# Editing a minibinder against an archaeal PadR protein

The target was an archaeal transcription regulator PadR N-terminal domain-containing protein.

Target sequence: MPDTTRYKYIGHPIRLMSRVPDSEECCPPSCCDMRGMLSFQILWELSKKPMNGQELARRIAERRGSRPTPGTIYPALRDLAVRKLIDGTSDGKQVVYTLTETGKQGLVEARRYFYHAFGDIFEDCKTSHSV

Starting binder: SPEDNYRIEFHVRLQDNITERFRRGELTPMKVRQLIKIQGWAKNLFRARGLGDDPRVREFIRKLADFKREVARAQ

In silico complex, binder last:
């Protein structure tokens, strides 16, 4: 190699090859830090509606059972804004965040990465009466 | 509630699956870290809903803690 065709056919989808990842080894998204998944969760919540940092923290807490601290969530919001994935608009009392078009595409890539990274692990754990 | 029971059962099975896959060398360090976070969130959620005394939740928390120690020893 680096013959992407040969690497691609080592019994499974290519883990790294051309710029297009195969089924299991989707490239990590360029938009956000997937290690802590906070950026992914922020983009996910903002895909529902615009909201401020306090509402974001509340919605994330509802999914995690604990609220991200200001020292964790606001740096993540700043990074996403610097990368132009979200816009923050101040009204003097609060900053309301919205997804940009780039942020929407970043969310698509992050969802694809998450699905390929964990989809089979989670699917094996569903019960016969899963909801 | 039925939803709570489903979530407890799901995360108990998930922890067994994670541990088994880890012992077989099937998880990258990044996936291990992410899965520990996901299971930690489930632990926090169960406690916040008042389920901390459920025997299944206690067992889940113990298994998660054991797994974290197993991961630390392997590093």
């Amino acid at each position: 190699m680096p013959d992407t065709t040969r690497y691609k056919y080592i019994g499974h989808p290519i883990r790294l090859m051309s710029r297009v990842p195969d089924s299991e080894e989707c490239c990590p998204p360029s938009c956000c830090d997937m290690r802590g998944m906070l950026s992914f969760q922020i983009l996910w919540e903002l895909s529902k509606k615009p909201m401020n940092g306090q509402e974001l923290a509340r919605r994330i807490a509802e999914r995690r059972g604990s609220r991200p601290t200001p020292g964790t969530i606001y740096p993540a919001l700043r990074d996403l804004a610097v990368r132009k994935l979200i816009d923050g608009t101040s009204d003097g009392k609060q900053v309301v965040y919205t997804l940009t078009e780039t942020g929407k595409q970043g969310l698509v890539e992050a969802r694809r990465y998450f699905y390929h990274a964990f989809g089979d692990i989670f699917e094996d754990c569903k019960t016969s009466h899963s909801v | 509630s039925p939803e709570d029971n489903y979530r407890i059962e799901f995360h108990v099975r998930l922890q067994d699956n994670i541990t088994e896959r880890f012992r077989r060398g099937e998880l990258t360090p990044m996936k291990v870290r992410q899965l520990i976070k996901i299971q930690g969130w489930a632990k926090n959620l169960f406690r916040a809903r008042g389920l901390g005394d459920d025997p299944r939740v206690r067992e889940f928390i113990r298994k998660l803690a054991d797994f974290k120690r197993e991961v630390a020893r392997a590093q």

All structures and effects on binding were computed predictions, not measurements.

## Variant 1

Glu9Asp/Arg13Gln/Leu14Ile, compared with the starting baseline, was predicted to reduce affinity. In the binder's first helix, Arg13 had hydrogen-bonded to the backbone of target Asp124 and Cys125, Leu14 had rested against target Phe122 and Cys125, and Glu9 had grazed target Thr127. The variant could not be placed reliably, perhaps because shortening Arg13 and reshaping Leu14 loosened that fit.

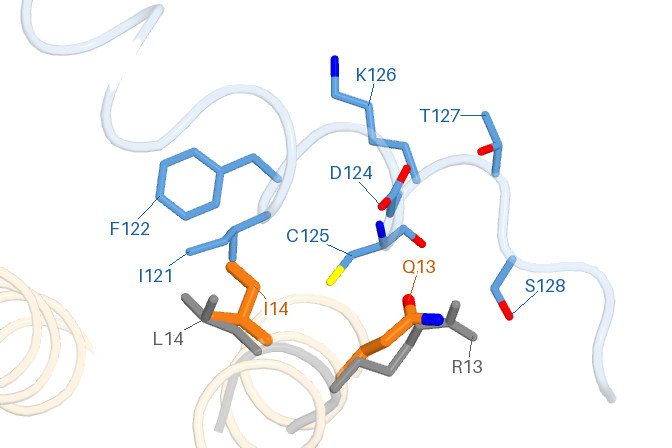
Arg13Gln/Leu14Ile near target Phe122, Asp124 and Cys125, with old side chains gray, new ones orange and target residues blue. Only one of the repeated predictions is pictured each time, with dashes for its possible hydrogen bonds; the description keeps to bonds found in a majority of the models.

## Variant 2

Relative to the baseline, Lys31Met/Leu35Tyr/Trp41Leu made a far poorer predicted binder, with no dependable pose. In the second helix, Lys31 and Leu35 had both met target Phe118, while Trp41 had covered target Met37, Gln41 and Arg64. Tyrosine may have crowded the first patch, and leucine underfilled the second.

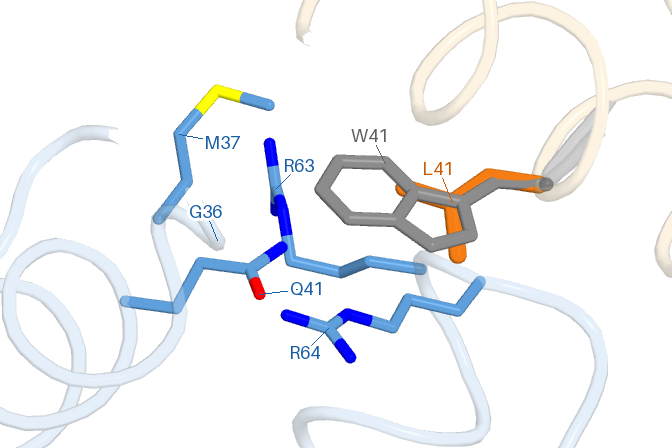
Trp41Leu overlaid on the baseline pose, near target Met37, Gln41 and Arg64.

## Variant 3

The Gln34Tyr/Lys37Arg/Leu45Met variant was expected to bind about the same. Tyr34 traded a backbone hydrogen bond with target Met34 for bonds to the backbone of target Cys32 and Asp33, and also reached target Phe114. Binder Arg37 remained peripheral, and Met45 kept leucine's contact with target Gly65. The baseline stayed unchanged.

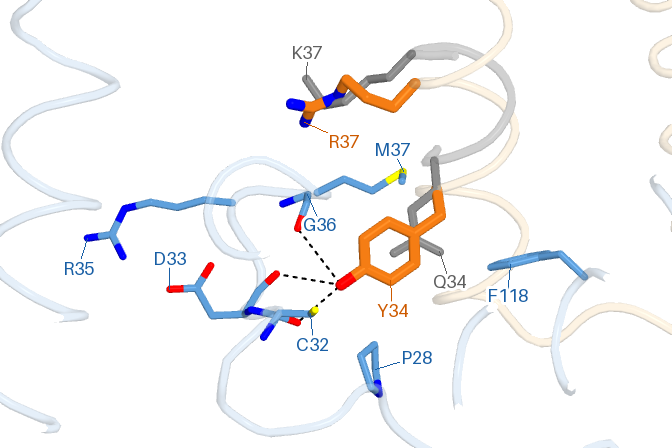
Gln34Tyr/Lys37Arg near target Cys32, Asp33 and Arg35.

## Variant 4

With Gln34Ile/Leu35Asp on the binder, predicted affinity fell far below the baseline's, and no trustworthy pose emerged. Both original residues had leaned on target Phe118. Burying aspartate's charge against that nonpolar ring would probably be costly.

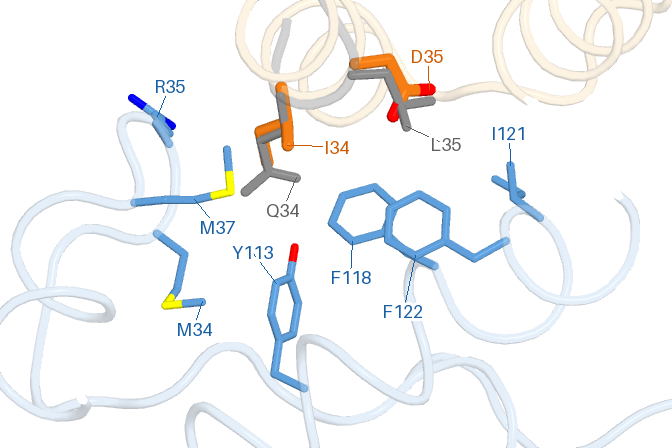
Gln34Ile/Leu35Asp overlaid on the baseline pose, near target Met37 and Phe118.

## Variant 5

For Gln34Ile/Ala48Arg, the computed outcome was positive for binding. Ile34 gave up glutamine's hydrogen bond and nestled against target Met34 and Phe118, suitably hydrophobic partners. Arg48 lay against target Gly65, which alanine had only brushed. Binder Tyr6 and Leu35 gained target Thr127 and Phe122, respectively. Both edits entered the baseline, and the tolerance of Ile34 here pointed to aspartate as variant 4's likely problem.

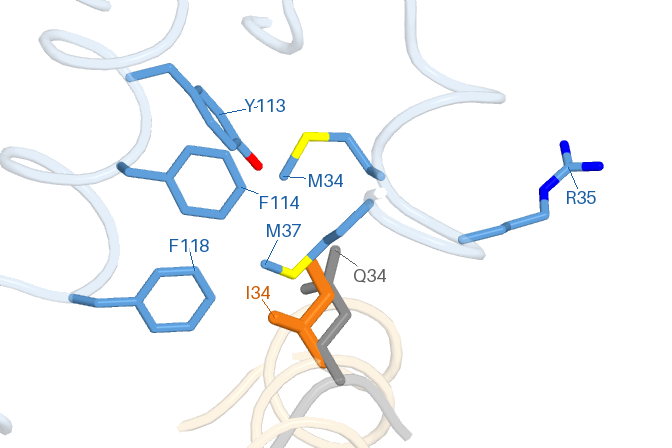
Gln34Ile near target Met34, Met37 and Phe118.

## Variant 6

With Met30Asp/Lys31Gln in place, modelled binding was stronger than the baseline's. Gln31 kept lysine's contact with target Phe118 and added a hydrogen bond to the backbone of target Ala117. Position 30 stayed marginal, now skimming target Arg35 instead of Tyr113, where a negative charge may have helped. Binder Lys37 gained target Gly36, while Tyr6 lost target Thr127. Both edits were carried forward.

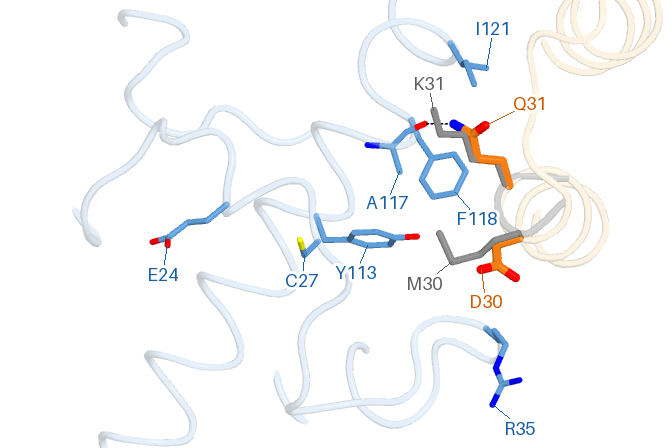
Met30Asp/Lys31Gln near target Arg35, Ala117 and Phe118.

## Variant 7

Ile34Asn/Lys37Ile/Ile61Arg, compared with the baseline, was predicted to reduce affinity sharply. Asn34 still met target Phe118, but with a polar amide, and binder positions 34 and 37 both lost target Arg35. Position 61, in the third helix, had no consistent target contact before or after, so any harm there may have come through the binder's fold.

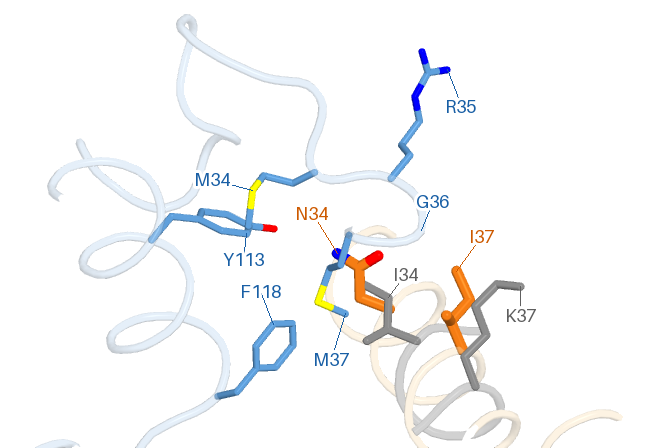
Ile34Asn/Lys37Ile near target Arg35, Gly36 and Phe118.

## Variant 8

Relative to the baseline, Asp30Asn/Ile38Arg made a much poorer predicted binder, whose placement was uncertain. Asp30 had only skirted target Arg35, whereas Ile38 had sat against target Phe114. Putting a long, charged side chain into that hydrophobic spot seemed the likelier cause.

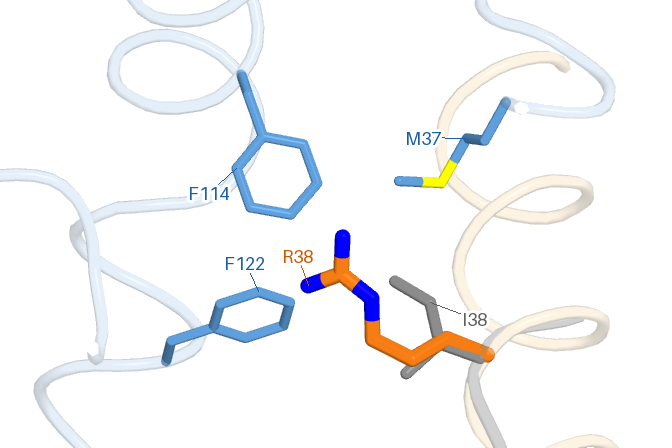
Ile38Arg overlaid on the baseline pose, near target Met37, Phe114 and Phe122.

## Variant 9

The Arg21Tyr/Gln31Ile/Ile34Trp variant was expected to bind far worse, and lacked a reliable pose. It removed the side chains behind Arg21's salt bridge with target Asp124 and Gln31's hydrogen bond to target Ala117. Tryptophan may also have fitted poorly beside target Phe118, although tyrosine had been accommodated there.

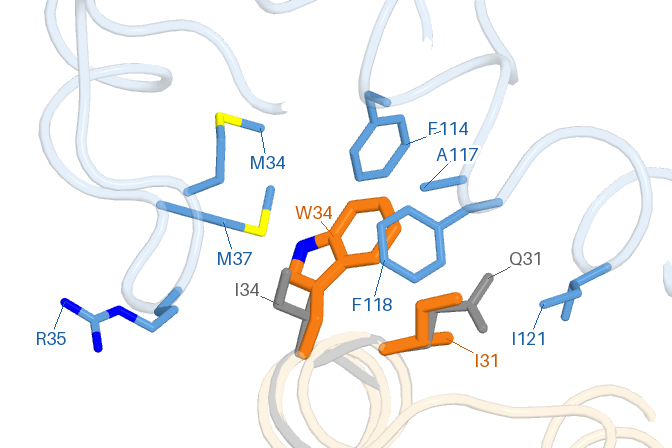
Gln31Ile/Ile34Trp overlaid on the baseline pose, near target Ala117 and Phe118.

## Variant 10

With Leu14Asp/Asp30Tyr/Ile34Leu on the binder, predicted affinity dropped steeply, leaving no convincing pose. Leu14 had covered target Phe122 and Cys125, an unwelcoming surface for a carboxylate. That mismatch was a plausible cause, though changes beside target Arg35 at binder positions 30 and 34 could have contributed.

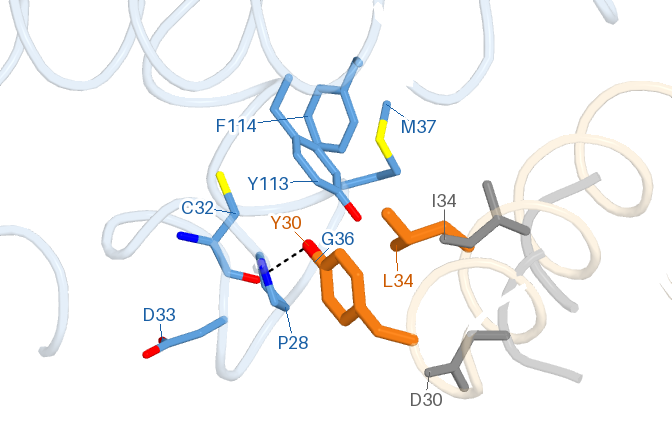
Asp30Tyr/Ile34Leu with target Asp33, Met37 and Tyr113.

## Variant 11

For Arg7Ala/Gln15Met/Glu20Leu, the computed outcome was positive for binding. Arg7 had made no lasting contact, but Ala7 tucked against target Tyr7 and Tyr9. Binder Tyr6 also gained target Tyr7, and Leu45 and Phe46 gained target Tyr9, while Asn17 lost its hydrogen bond to target Ile121.

The small alanine plausibly made room for the target's rings. Positions 15 and 20 stayed off the interface, but indirect contributions could not be excluded. All three edits joined the baseline.

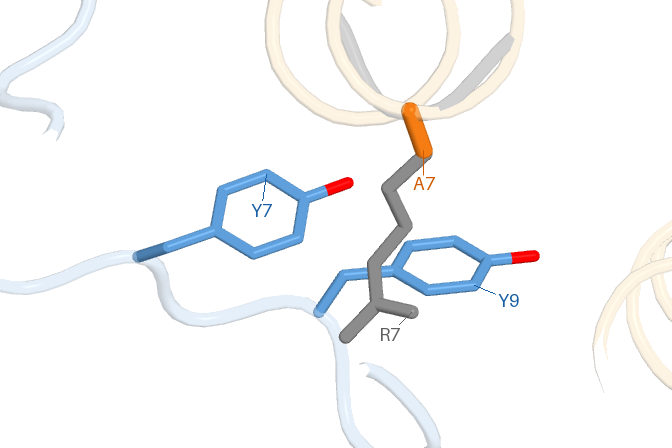
Arg7Ala near target Tyr7 and Tyr9, with the old binder overlaid on the new pose.

## Variant 12

With Glu9Asn/Leu45Phe in place, modelled binding was much weaker than the baseline's. Phe45 kept target Tyr9 but lost target Arg63, Arg64 and Gly65, and Asn9 lost glutamate's faint contacts. The binder shifted, parting its Tyr6, Ala7 and Phe46 from target tyrosines. The bulkier ring may have acted as a wedge.

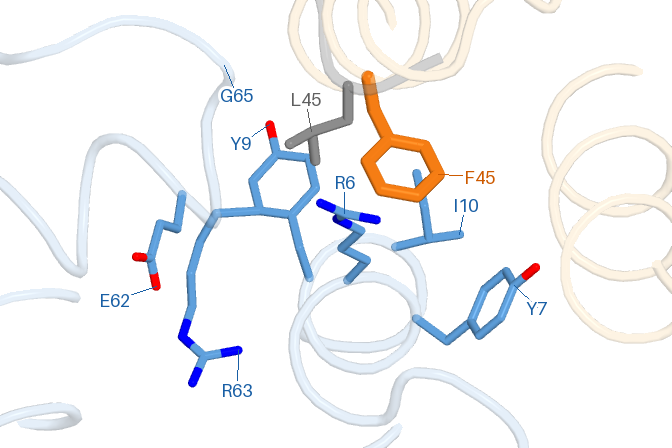
Leu45Phe near target Tyr9, Arg63 and Gly65.

## Variant 13

Glu3Met/Asn17Phe, compared with the baseline, was predicted to reduce affinity greatly. Glu3 had lain against target Tyr7, and Asn17 against target Cys125. Phenylalanine might have been too large there, but without a credible pose the cause remained open.

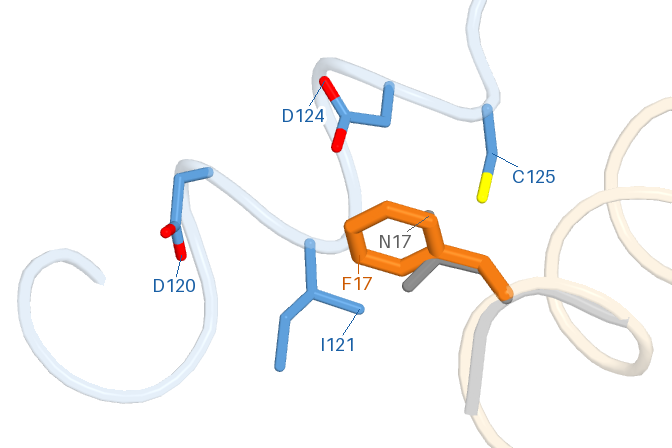
Asn17Phe overlaid on the baseline pose, near target Ile121 and Cys125.

## Variant 14

Relative to the baseline, Leu14Gln/Trp41Phe made a far poorer predicted binder that could not be positioned with confidence. Glutamine put a polar group where leucine had met target Phe122 and Cys125, and phenylalanine offered less surface than tryptophan to target Met37 and Arg64. Either could have weakened the packing.

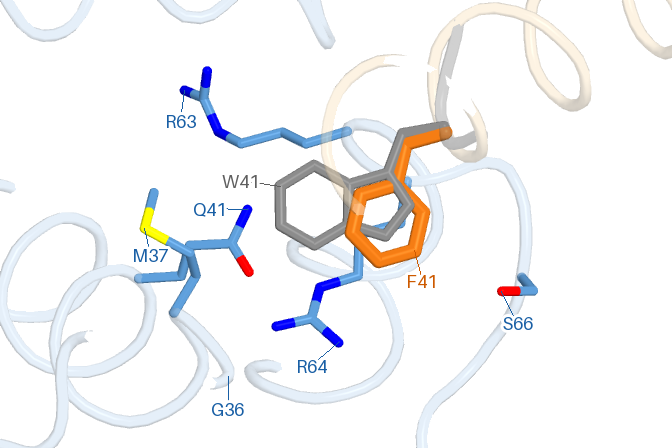
Trp41Phe overlaid on the baseline pose, near target Met37 and Arg64.

## Variant 15

The Glu3Arg/Leu35Thr variant was expected to bind much worse. Thr35 still touched target Phe118, though with less nonpolar surface than leucine. Arg3 lost glutamate's contact with target Tyr7, and binder Tyr6, Ala7 and Leu45 also lost contacts with target tyrosines, suggesting that this patch was easily dislodged.

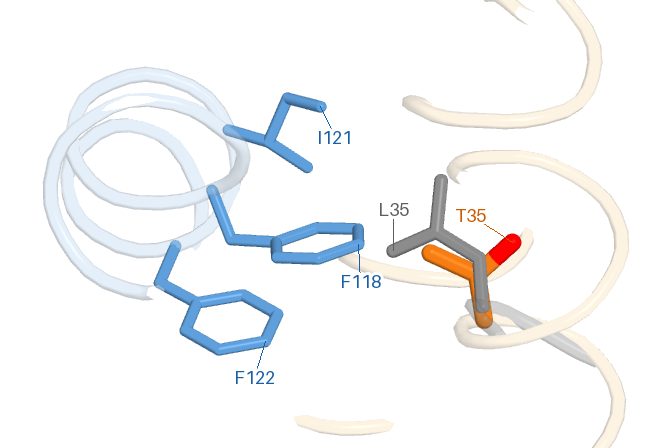
Leu35Thr near target Phe118, Ile121 and Phe122.

## Variant 16

With Phe10Asp/Ile18Met/Leu45Glu on the binder, predicted affinity decreased heavily, and the pose was unresolved. Phe10 had pressed on target Phe122, Cys125 and Lys126, and Leu45 had bridged target Tyr9 and the Arg63 to Gly65 stretch. Charging these two hydrophobic positions probably mattered more than replacing Ile18, which had scarcely reached target Ile121.

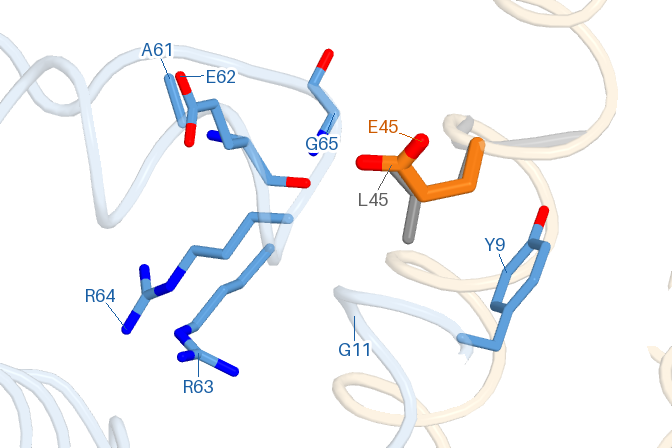
Leu45Glu overlaid on the baseline pose, near target Tyr9, Arg63 and Gly65.

## Variant 17

For Tyr6Gln/Ile34Leu, the computed outcome was strongly negative for binding. Tyr6 had engaged target Thr4, Tyr7 and Thr127, whereas Gln6 merely grazed target Ser130. Leu34 retained isoleucine's partners, target Met37 and Phe118, so the missing aromatic ring was the likelier explanation.

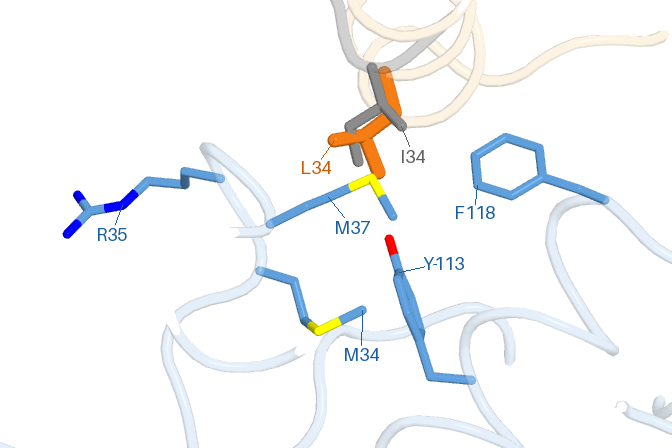
Ile34Leu near target Met37 and Phe118.

## What the target wants from a binder

Variant 11 was the best design, predicted to bind far better than the start. It carried Arg7Ala/Gln15Met/Glu20Leu/Met30Asp/Lys31Gln/Gln34Ile/Ala48Arg.

Final binder: SPEDNYAIEFHVRLMDNITLRFRRGELTPDQVRILIKIQGWAKNLFRRRGLGDDPRVREFIRKLADFKREVARAQ

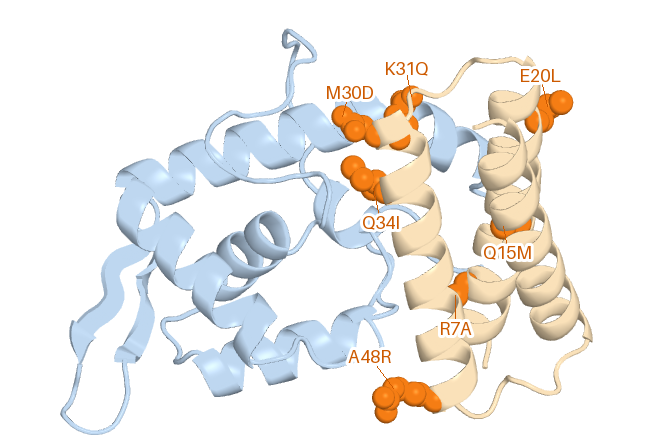
The final complex, with the target pale blue, the binder pale orange and side chains that differ from the start as orange spheres.

The predictions favored a hydrophobic center: binder Phe10 and Leu14 on target Phe122 and Cys125, Ile34 and Leu35 on target Phe118, Ile38 on target Phe114, and the broad Trp41 on target Met37 and Arg64. Beside it, the binder's Glu3, aromatic Tyr6, small Ala7 and nonpolar Leu45 and Phe46 received target Tyr7 and Tyr9.

At the rim, they favored polar partners: binder Arg21 paired with target Asp120 and Asp124, while Gln31 and Arg48 hydrogen-bonded to the backbone of target Ala117 and Gly65, respectively.

Because edits always came in groups, individual preferences remained inferences. The predictions argued against charged or polar side chains in the hydrophobic center, smaller residues at binder positions 6 and 41, and bulky rings at positions 17 and 45.